The target is an arsenate reductase like protein, or possibly one domain of it.

Target sequence: MGVISTNKREIKLFYNAETSVGMQTLAYLKASKKKILDVDLSKTKVTGTQWTELAKRLEKPIKELINIEHPDFMKEYGKTHDLHGDEDWLKVLVNNPKVVTQPILVNGDKVIQIDTPSRVMSFLEEEEDQN

The site is mostly helical. One stretch runs from Ser20 to Ala31, with Lys33 in a loop just beyond, and another runs from Ser118 to Glu125. The binder is a 68-residue minibinder that meets this surface with its first and fourth helices.

Starting binder sequence: NYSERLQKLFDQLFNIVEERGLAEQVKKGIKSIDAVIDELVKIAREKAPDISEEDIEIIKKIFRVYLQ

Here is the predicted structure of the unmutated complex.
């Protein structure tokens, strides 16, 4: 049990730059001293394997990562969408990651969704205690 | 506590940026990023007189990223 960790963790953020929550979350993280790998979902696609792992680590079904009220989702699938099972929902995120419901923050074995960007400050404090 | 007050302050600063359209003014070249940051720091000191200088620097970093 070491008092000071010599390992630096790379914090990974999946966010949609077209959203205020995404951009605020990014700003909090970039202002920190941590190494940030920022993945802008408005410009970058994420593989089905990565989405499946994120959902599993969040302990949520894939469909709960999707904002079904997003204009792009409503345009393609409508209000009475006919999507069944994880494979159908996974294809939604693979084809258009902008419809993700919230930014996702990854640090080592911790994965969380961000609904309130200022909570990033609490997340970063916890990581300092562990380092 | 201080940490919760700081989070509320940062929320208030983001609200001010949105309400006053400061990000749009920077994009249009009406105000510089530095001018907006100076305004936000002044507001932060008025709202939280006990704010540390370290946290003032954090505010500057956050909004420099946000306003780019």
């Amino acid at each position: 049990m070491g008092v000071i960790s010599t390992n630096k963790r790379e914090i990974k953020l999946f966010y949609n730059a077209e959203t205020s929550v995404g951009m605020q979350t990014l700003a909090y993280l970039k202002a920190s001293k941590k190494k940030i790998l920022d993945v802008d979902l408005s410009k970058t696609k994420v593989t089905g394997t990565q989405w499946t792992e994120l959902a599993k680590r969040l302990e949520k079904p894939i469909k709960e990562l999707i904002n079904i009220e997003h204009p792009d989702f409503m345009k393609e699938y409508g209000k009475t969408h006919d999507l069944h099972g994880d494979e159908d929902w996974l294809k939604v995120l693979v084809n258009n990651p902008k419809v993700v419901t919230q930014p996702i923050l990854v640090n080592g074995d911790k994965v969380i969704q961000i609904d309130t960007p200022s909570r990033v400050m609490s997340f970063l404090e916890e990581e300092e205690d562990q380092n | 506590n201080y940490s919760e007050r700081l989070q509320k302050l940062f929320d208030q600063l983001f609200n001010i940026v949105e309400e006053r359209g400061l990000a749009e003014q920077v994009k249009k070249g009406i105000k510089s990023i530095d001018a907006v940051i100076d305004e936000l720091v002044k507001i932060a000191r008025e709202k939280a007189p006990d704010i540390s200088e370290e946290d003032i620097e954090i505010i500057k970093k956050i909004f420099r990223v946000y306003l780019q």

All structures here are computed, so every effect on binding is a prediction rather than a measurement. Each candidate is made from the baseline, the best design so far, and compared with it. Mutations are always in the binder.

## Candidate 1: position 7

The first mutation is glutamine 7 to glutamate. In helix 1, Gln7 rests against target Ser118 and hydrogen-bonds to Ser122. Predicted affinity is essentially unchanged, and the baseline stays. Glu7 lies against Ser118 and Met121 without that hydrogen bond, while binder Glu18 gains one to target Ser20, so the changes may offset each other.

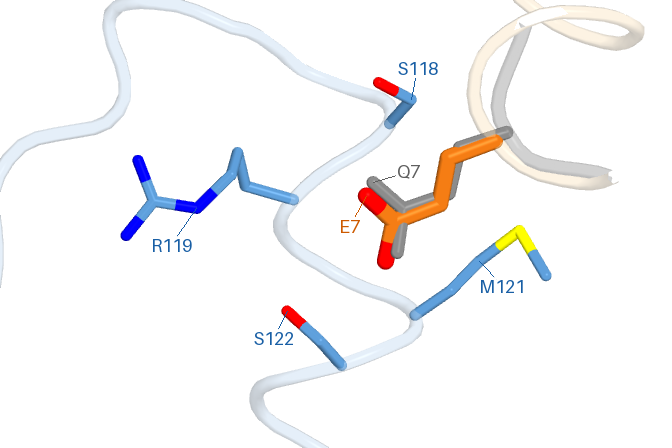
Glutamine 7 (gray) to glutamate (orange), with target Ser118, Arg119, Met121 and Ser122 in blue. Only one of the repeated predictions is pictured each time, with dashes for its possible hydrogen bonds; the text counts only contacts that most of the models share.

## Candidate 2: positions 7 and 62

Glutamine 7 to lysine is paired with isoleucine 62 to valine, in helix 4, where Ile62 touches target Ala27, Tyr28 and Ala31. The pair is predicted to bind worse and is dropped. Both new residues keep the old contacts, and Lys7 and binder Tyr2 gain others, but binder Asp11 loses its hydrogen bond to target Ser118. This candidate alone cannot separate the two mutations.

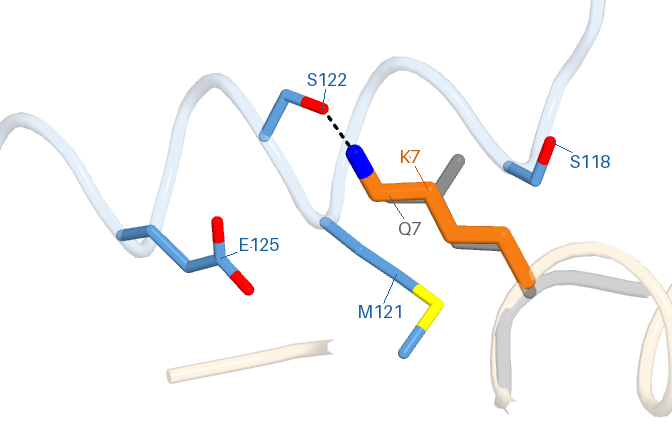
Glutamine 7 to lysine, with target Ser118, Met121, Ser122 and Glu125.

## Candidate 3: position 65

In helix 4, Val65 sits against target Ala27 and Lys30. With valine 65 to isoleucine, predicted affinity rises, and this becomes the baseline. Ile65 also reaches Ala31, and may suit this shallow nonpolar patch better than valine does.

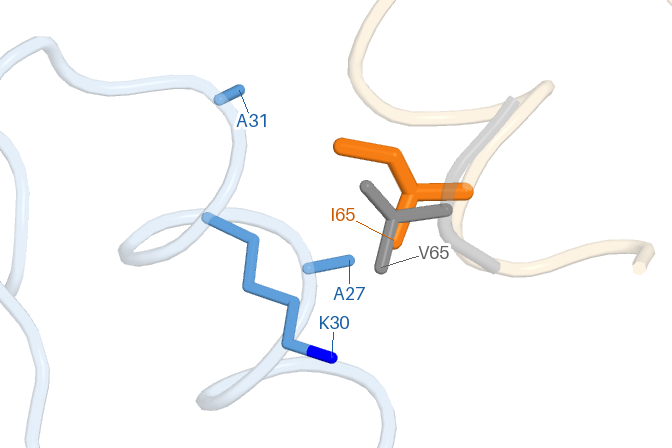
Valine 65 to isoleucine, with target Ala27, Lys30 and Ala31.

## Candidate 4: position 7

Glutamine 7 to lysine now comes alone. In this baseline, Gln7 touches target Ser118 and Met121 and hydrogen-bonds to Ser122. The predicted effect is negative, so Gln7 stays. Lys7 preserves these contacts and adds a salt bridge to Glu125, which leaves the decline unexplained. A positive charge near target Arg119 is one possible cost.

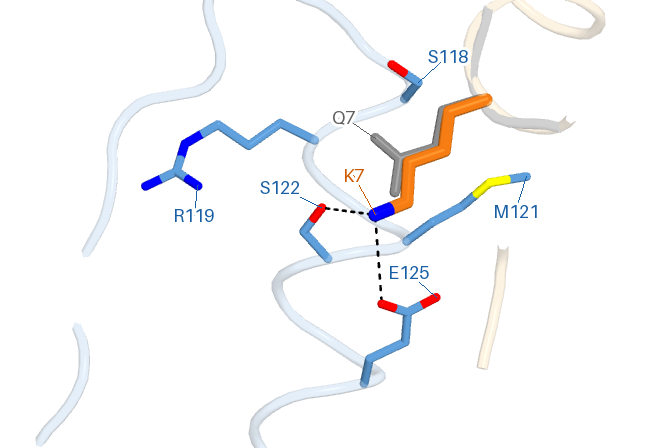
Glutamine 7 to lysine, with target Ser118, Arg119, Met121, Ser122 and Glu125.

## Candidate 5: positions 18 and 66

This candidate combines glutamate 18 to arginine with tyrosine 66 to alanine. Glu18, in helix 1, only grazes target Ser20, while Tyr66, in helix 4, lies against Met23 and Gln24. The design is far less likely to bind, by the model, and is discarded. It has no reliable placement on the target. Losing the aromatic ring is a plausible cause, though the charge reversal may contribute.

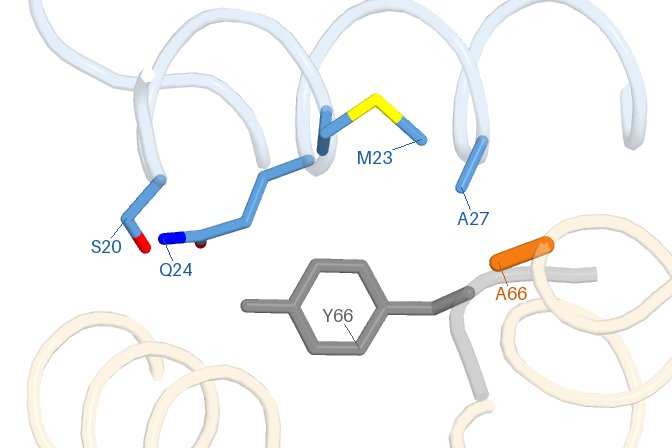
Tyrosine 66 to alanine, with target Ser20, Met23, Gln24 and Ala27.

## Candidate 6: position 62

Isoleucine 62 to valine, on its own, shortens a side chain now touching target Ala27 and Tyr28. Predicted affinity holds about level, and Ile62 is retained. Val62 contacts Tyr28 and Ala31, so either branched residue seems adequate. This points to lysine as the likelier liability in candidate 2.

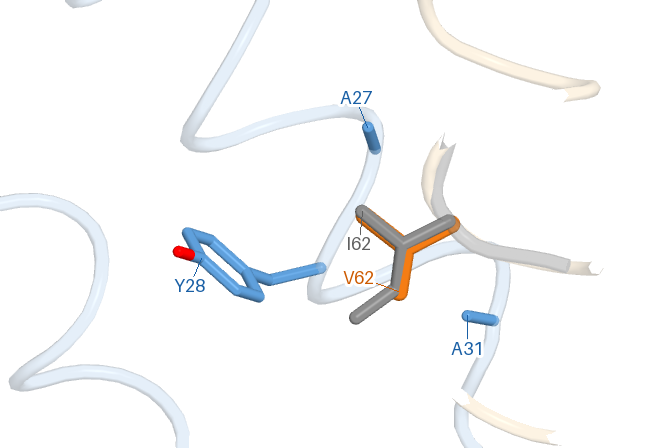
Isoleucine 62 to valine, with target Ala27, Tyr28 and Ala31.

## Candidate 7: position 6

Leucine 6 to isoleucine reshapes a helix 1 residue that leans on target Met121. The predicted effect is neutral, leaving the baseline in place. Ile6 only brushes Met121, which suggests that close packing from this position matters little.

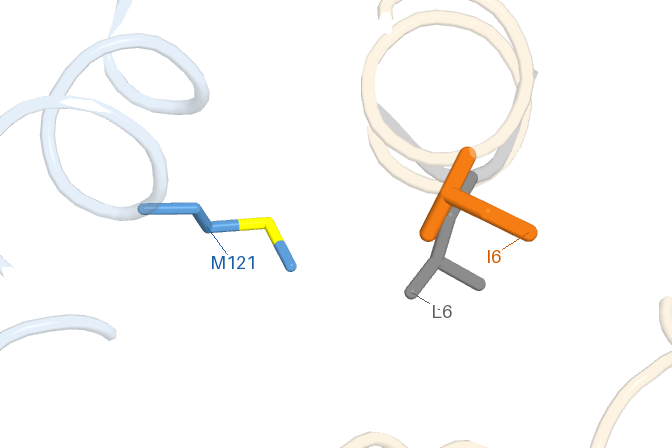
Leucine 6 to isoleucine, with target Met121.

## Candidate 8: positions 7 and 61

Glutamine 7 to leucine comes with lysine 61 to arginine. Gln7 contacts target Ser118, Met121 and Ser122, while Lys61, in helix 4, rests on Ala31 and hydrogen-bonds to its backbone. This design is predicted to bind better, and both mutations enter the baseline.

Leu7 gives up the Ser122 hydrogen bond and lies across Ser118, Arg119 and Met121. Arg61 keeps the hold on Ala31, although it comes near the like charge of target Lys33. Binder Asn1 and Tyr2 form backbone hydrogen bonds with target Glu125, and Tyr2 meets Met121 as binder Phe10 leaves it. Nonpolar packing around Met121 may help, but neither mutation can be credited alone.

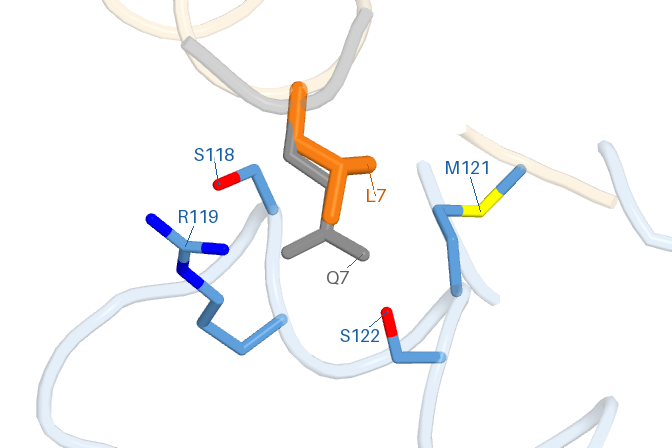
Glutamine 7 to leucine, with target Ser118, Arg119, Met121 and Ser122.

## Candidate 9: position 7

Leucine 7 to glutamate puts a charge where the binder covers target Ser118, Arg119 and Met121. Predicted affinity falls, so Leu7 stays. Glu7 touches Ser118 and hydrogen-bonds to Ser122. Binder Phe10 returns to Met121, but Asn1 and Tyr2 lose their backbone bonds to Glu125, and Tyr2 leaves Met121. Leucine thus appears to support both local packing and the seating of the binder's N terminus.

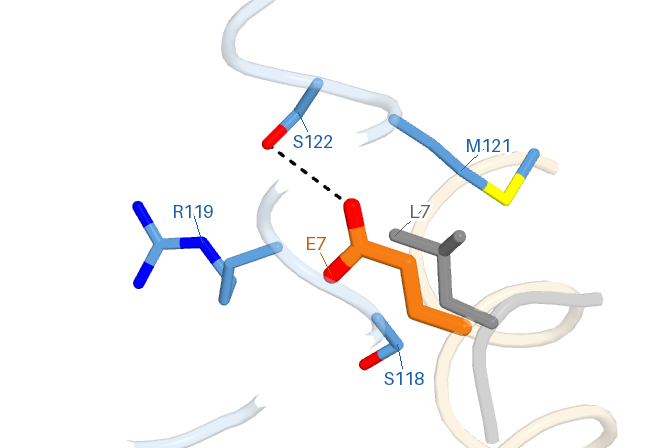
Leucine 7 to glutamate, with target Ser118, Arg119, Met121 and Ser122.

## Candidate 10: position 10

Phe10, in helix 1, lies against target Tyr28. After phenylalanine 10 to methionine, the design is predicted to bind about as well, and the baseline stands. Met10 keeps the contact, so a flexible nonpolar chain can apparently replace the ring.

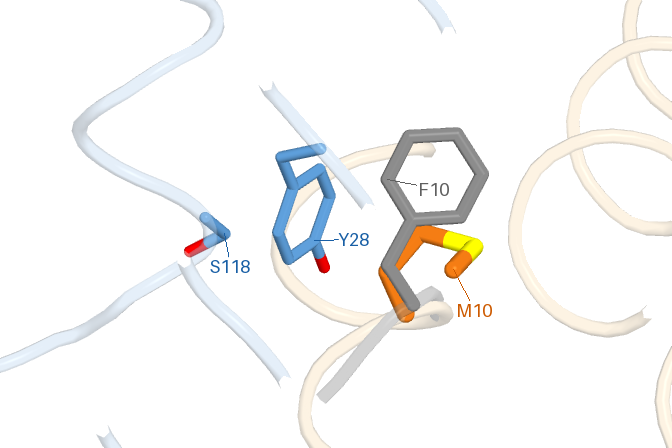
Phenylalanine 10 to methionine, with target Tyr28 and Ser118.

## Candidate 11: position 10

Phenylalanine 10 to isoleucine alters the same contact with target Tyr28. Predicted affinity is lower, and Phe10 is kept. Ile10 still touches Tyr28, but binder Glu4 loses its salt bridge to target Arg119, Leu7 slips off Arg119, and Tyr2 no longer rests on Glu125. Branching close to the backbone, which phenylalanine and methionine lack, may shift helix 1.

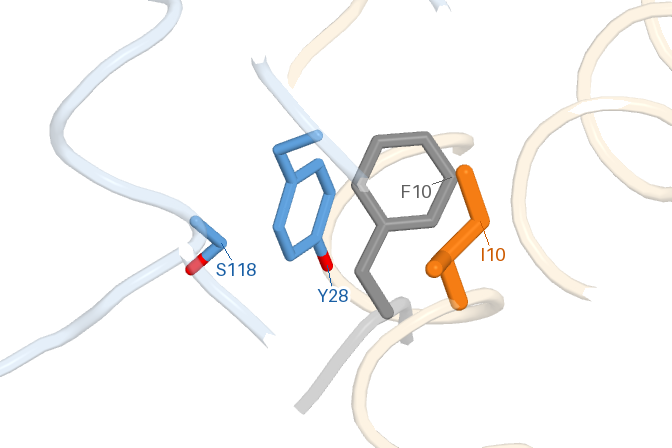
Phenylalanine 10 to isoleucine, with target Tyr28 and Ser118.

## Candidate 12: positions 7 and 54

Leucine 7 to glutamate is joined by glutamate 54 to alanine. Leu7 spans target Ser118, Arg119 and Met121, whereas Glu54, in helix 4, has no lasting target contact. The predicted effect is negative, and neither mutation is kept. Glu7 touches only Ser118, and Ala54 stays clear of the interface. The N-terminal losses repeat those of candidate 9, implicating position 7.

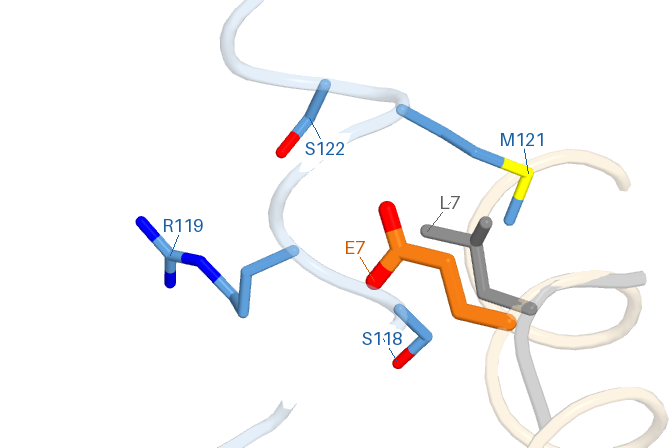
Leucine 7 to glutamate, with target Ser118, Arg119, Met121 and Ser122.

## Candidate 13: position 65

Isoleucine 65 to alanine trims the side chain covering target Ala27, Lys30 and Ala31. Predicted affinity barely moves, and Ile65 remains. Ala65 still meets Ala27 and Lys30 but not Ala31, and binder Leu7 loses touch with target Arg119. Since alanine serves here, bulk and the Ala31 contact do not fully explain isoleucine's earlier advantage over valine.

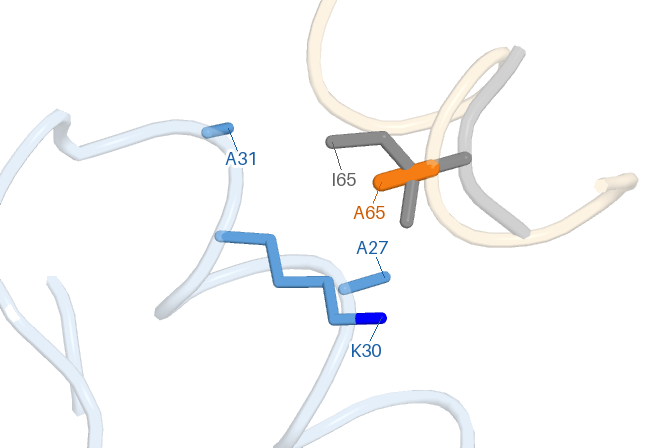
Isoleucine 65 to alanine, with target Ala27, Lys30 and Ala31.

## Candidate 14: positions 7 and 58

Here leucine 7 to glutamate accompanies isoleucine 58 to threonine. Leu7 lies on target Ser118, Arg119 and Met121, while Ile58, in helix 4, makes no consistent target contact. By the model, this candidate is less likely to bind, and it is set aside. Glu7 reaches Ser118 and Met121, and Thr58 gains no contact. The N-terminal bonds to Glu125 disappear again, so glutamate probably accounts for the decline.

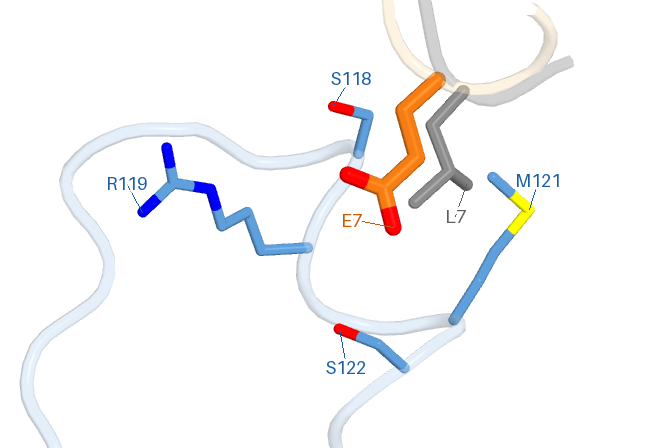
Leucine 7 to glutamate, with target Ser118, Arg119, Met121 and Ser122.

## Candidate 15: position 61

Arginine 61 to tryptophan replaces the residue that hydrogen-bonds to the backbone of target Ala31, near Lys33. Predicted affinity falls, so Arg61 stays. The binder adopts a different pose, with Trp61 against target Leu26 and Lys30. The rigid ring probably cannot reproduce the backbone contact made by lysine or arginine.

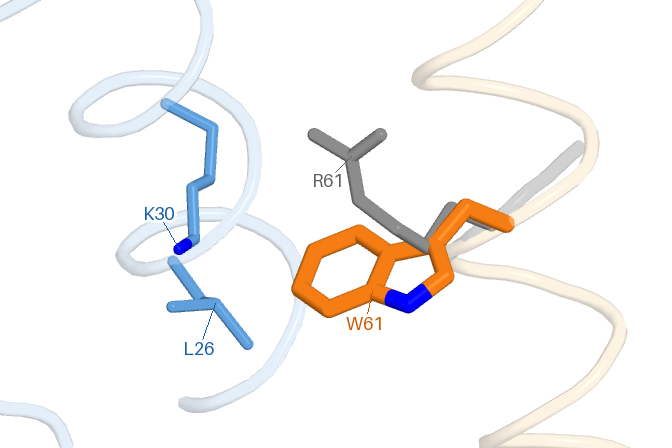
Arginine 61 to tryptophan, with target Leu26 and Lys30 and the old binder laid onto the new pose.

## Candidate 16: position 66

Tyr66 now rests on target Met23, Gln24 and Ala27. With tyrosine 66 to lysine, the design is predicted to bind far worse, and the mutation is rejected. The binder shifts to another pose, where Lys66 only skims the target's Ala17 and Glu18. Together with candidate 5, this suggests that the broad aromatic ring anchors helix 4.

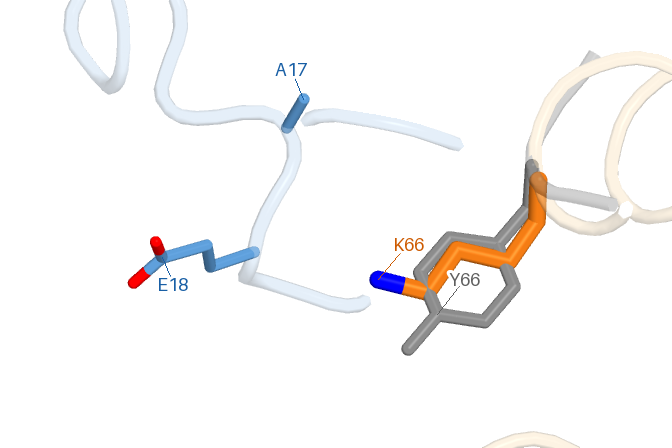
Tyrosine 66 to lysine, with target Ala17 and Glu18 and the old binder laid onto the new pose.

## What the target wants

The best design is candidate 8, which carries glutamine 7 to leucine, lysine 61 to arginine and valine 65 to isoleucine. Its predicted affinity is far higher than that of the starting binder, and its modeled interface is confident.

Final binder sequence: NYSERLLKLFDQLFNIVEERGLAEQVKKGIKSIDAVIDELVKIAREKAPDISEEDIEIIKRIFRIYLQ

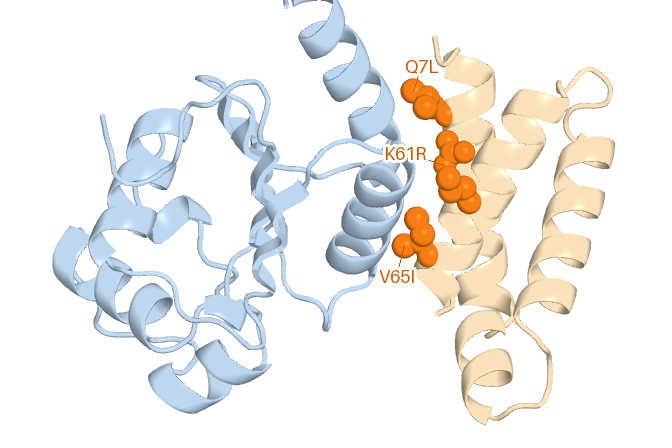
The final complex, with the target in pale blue, the binder in pale orange and the side chains that differ from the start as orange spheres.

On helix 1, the predictions favor leucine at position 7, across target Ser118, Arg119 and Met121, and phenylalanine or methionine at position 10, against Tyr28. Binder Phe14 also lies on target Gln24 and Tyr28, though it is never varied. Polar contacts surround this packing: the binder's N terminus bonds to target Glu125, Glu4 to Arg119, Asp11 to Ser118, and Glu18 to Ser20 and Gln24.

On helix 4, they favor tyrosine at position 66, over target Met23, Gln24 and Ala27, and a long hydrogen-bond donor such as arginine at 61, reaching the Ala31 backbone. Position 62 accepts isoleucine or valine, and position 65 prefers isoleucine to valine while tolerating alanine. The predictions argue against a charged residue in place of Leu7, isoleucine at 10, tryptophan at 61 and, most strongly, the loss of Tyr66.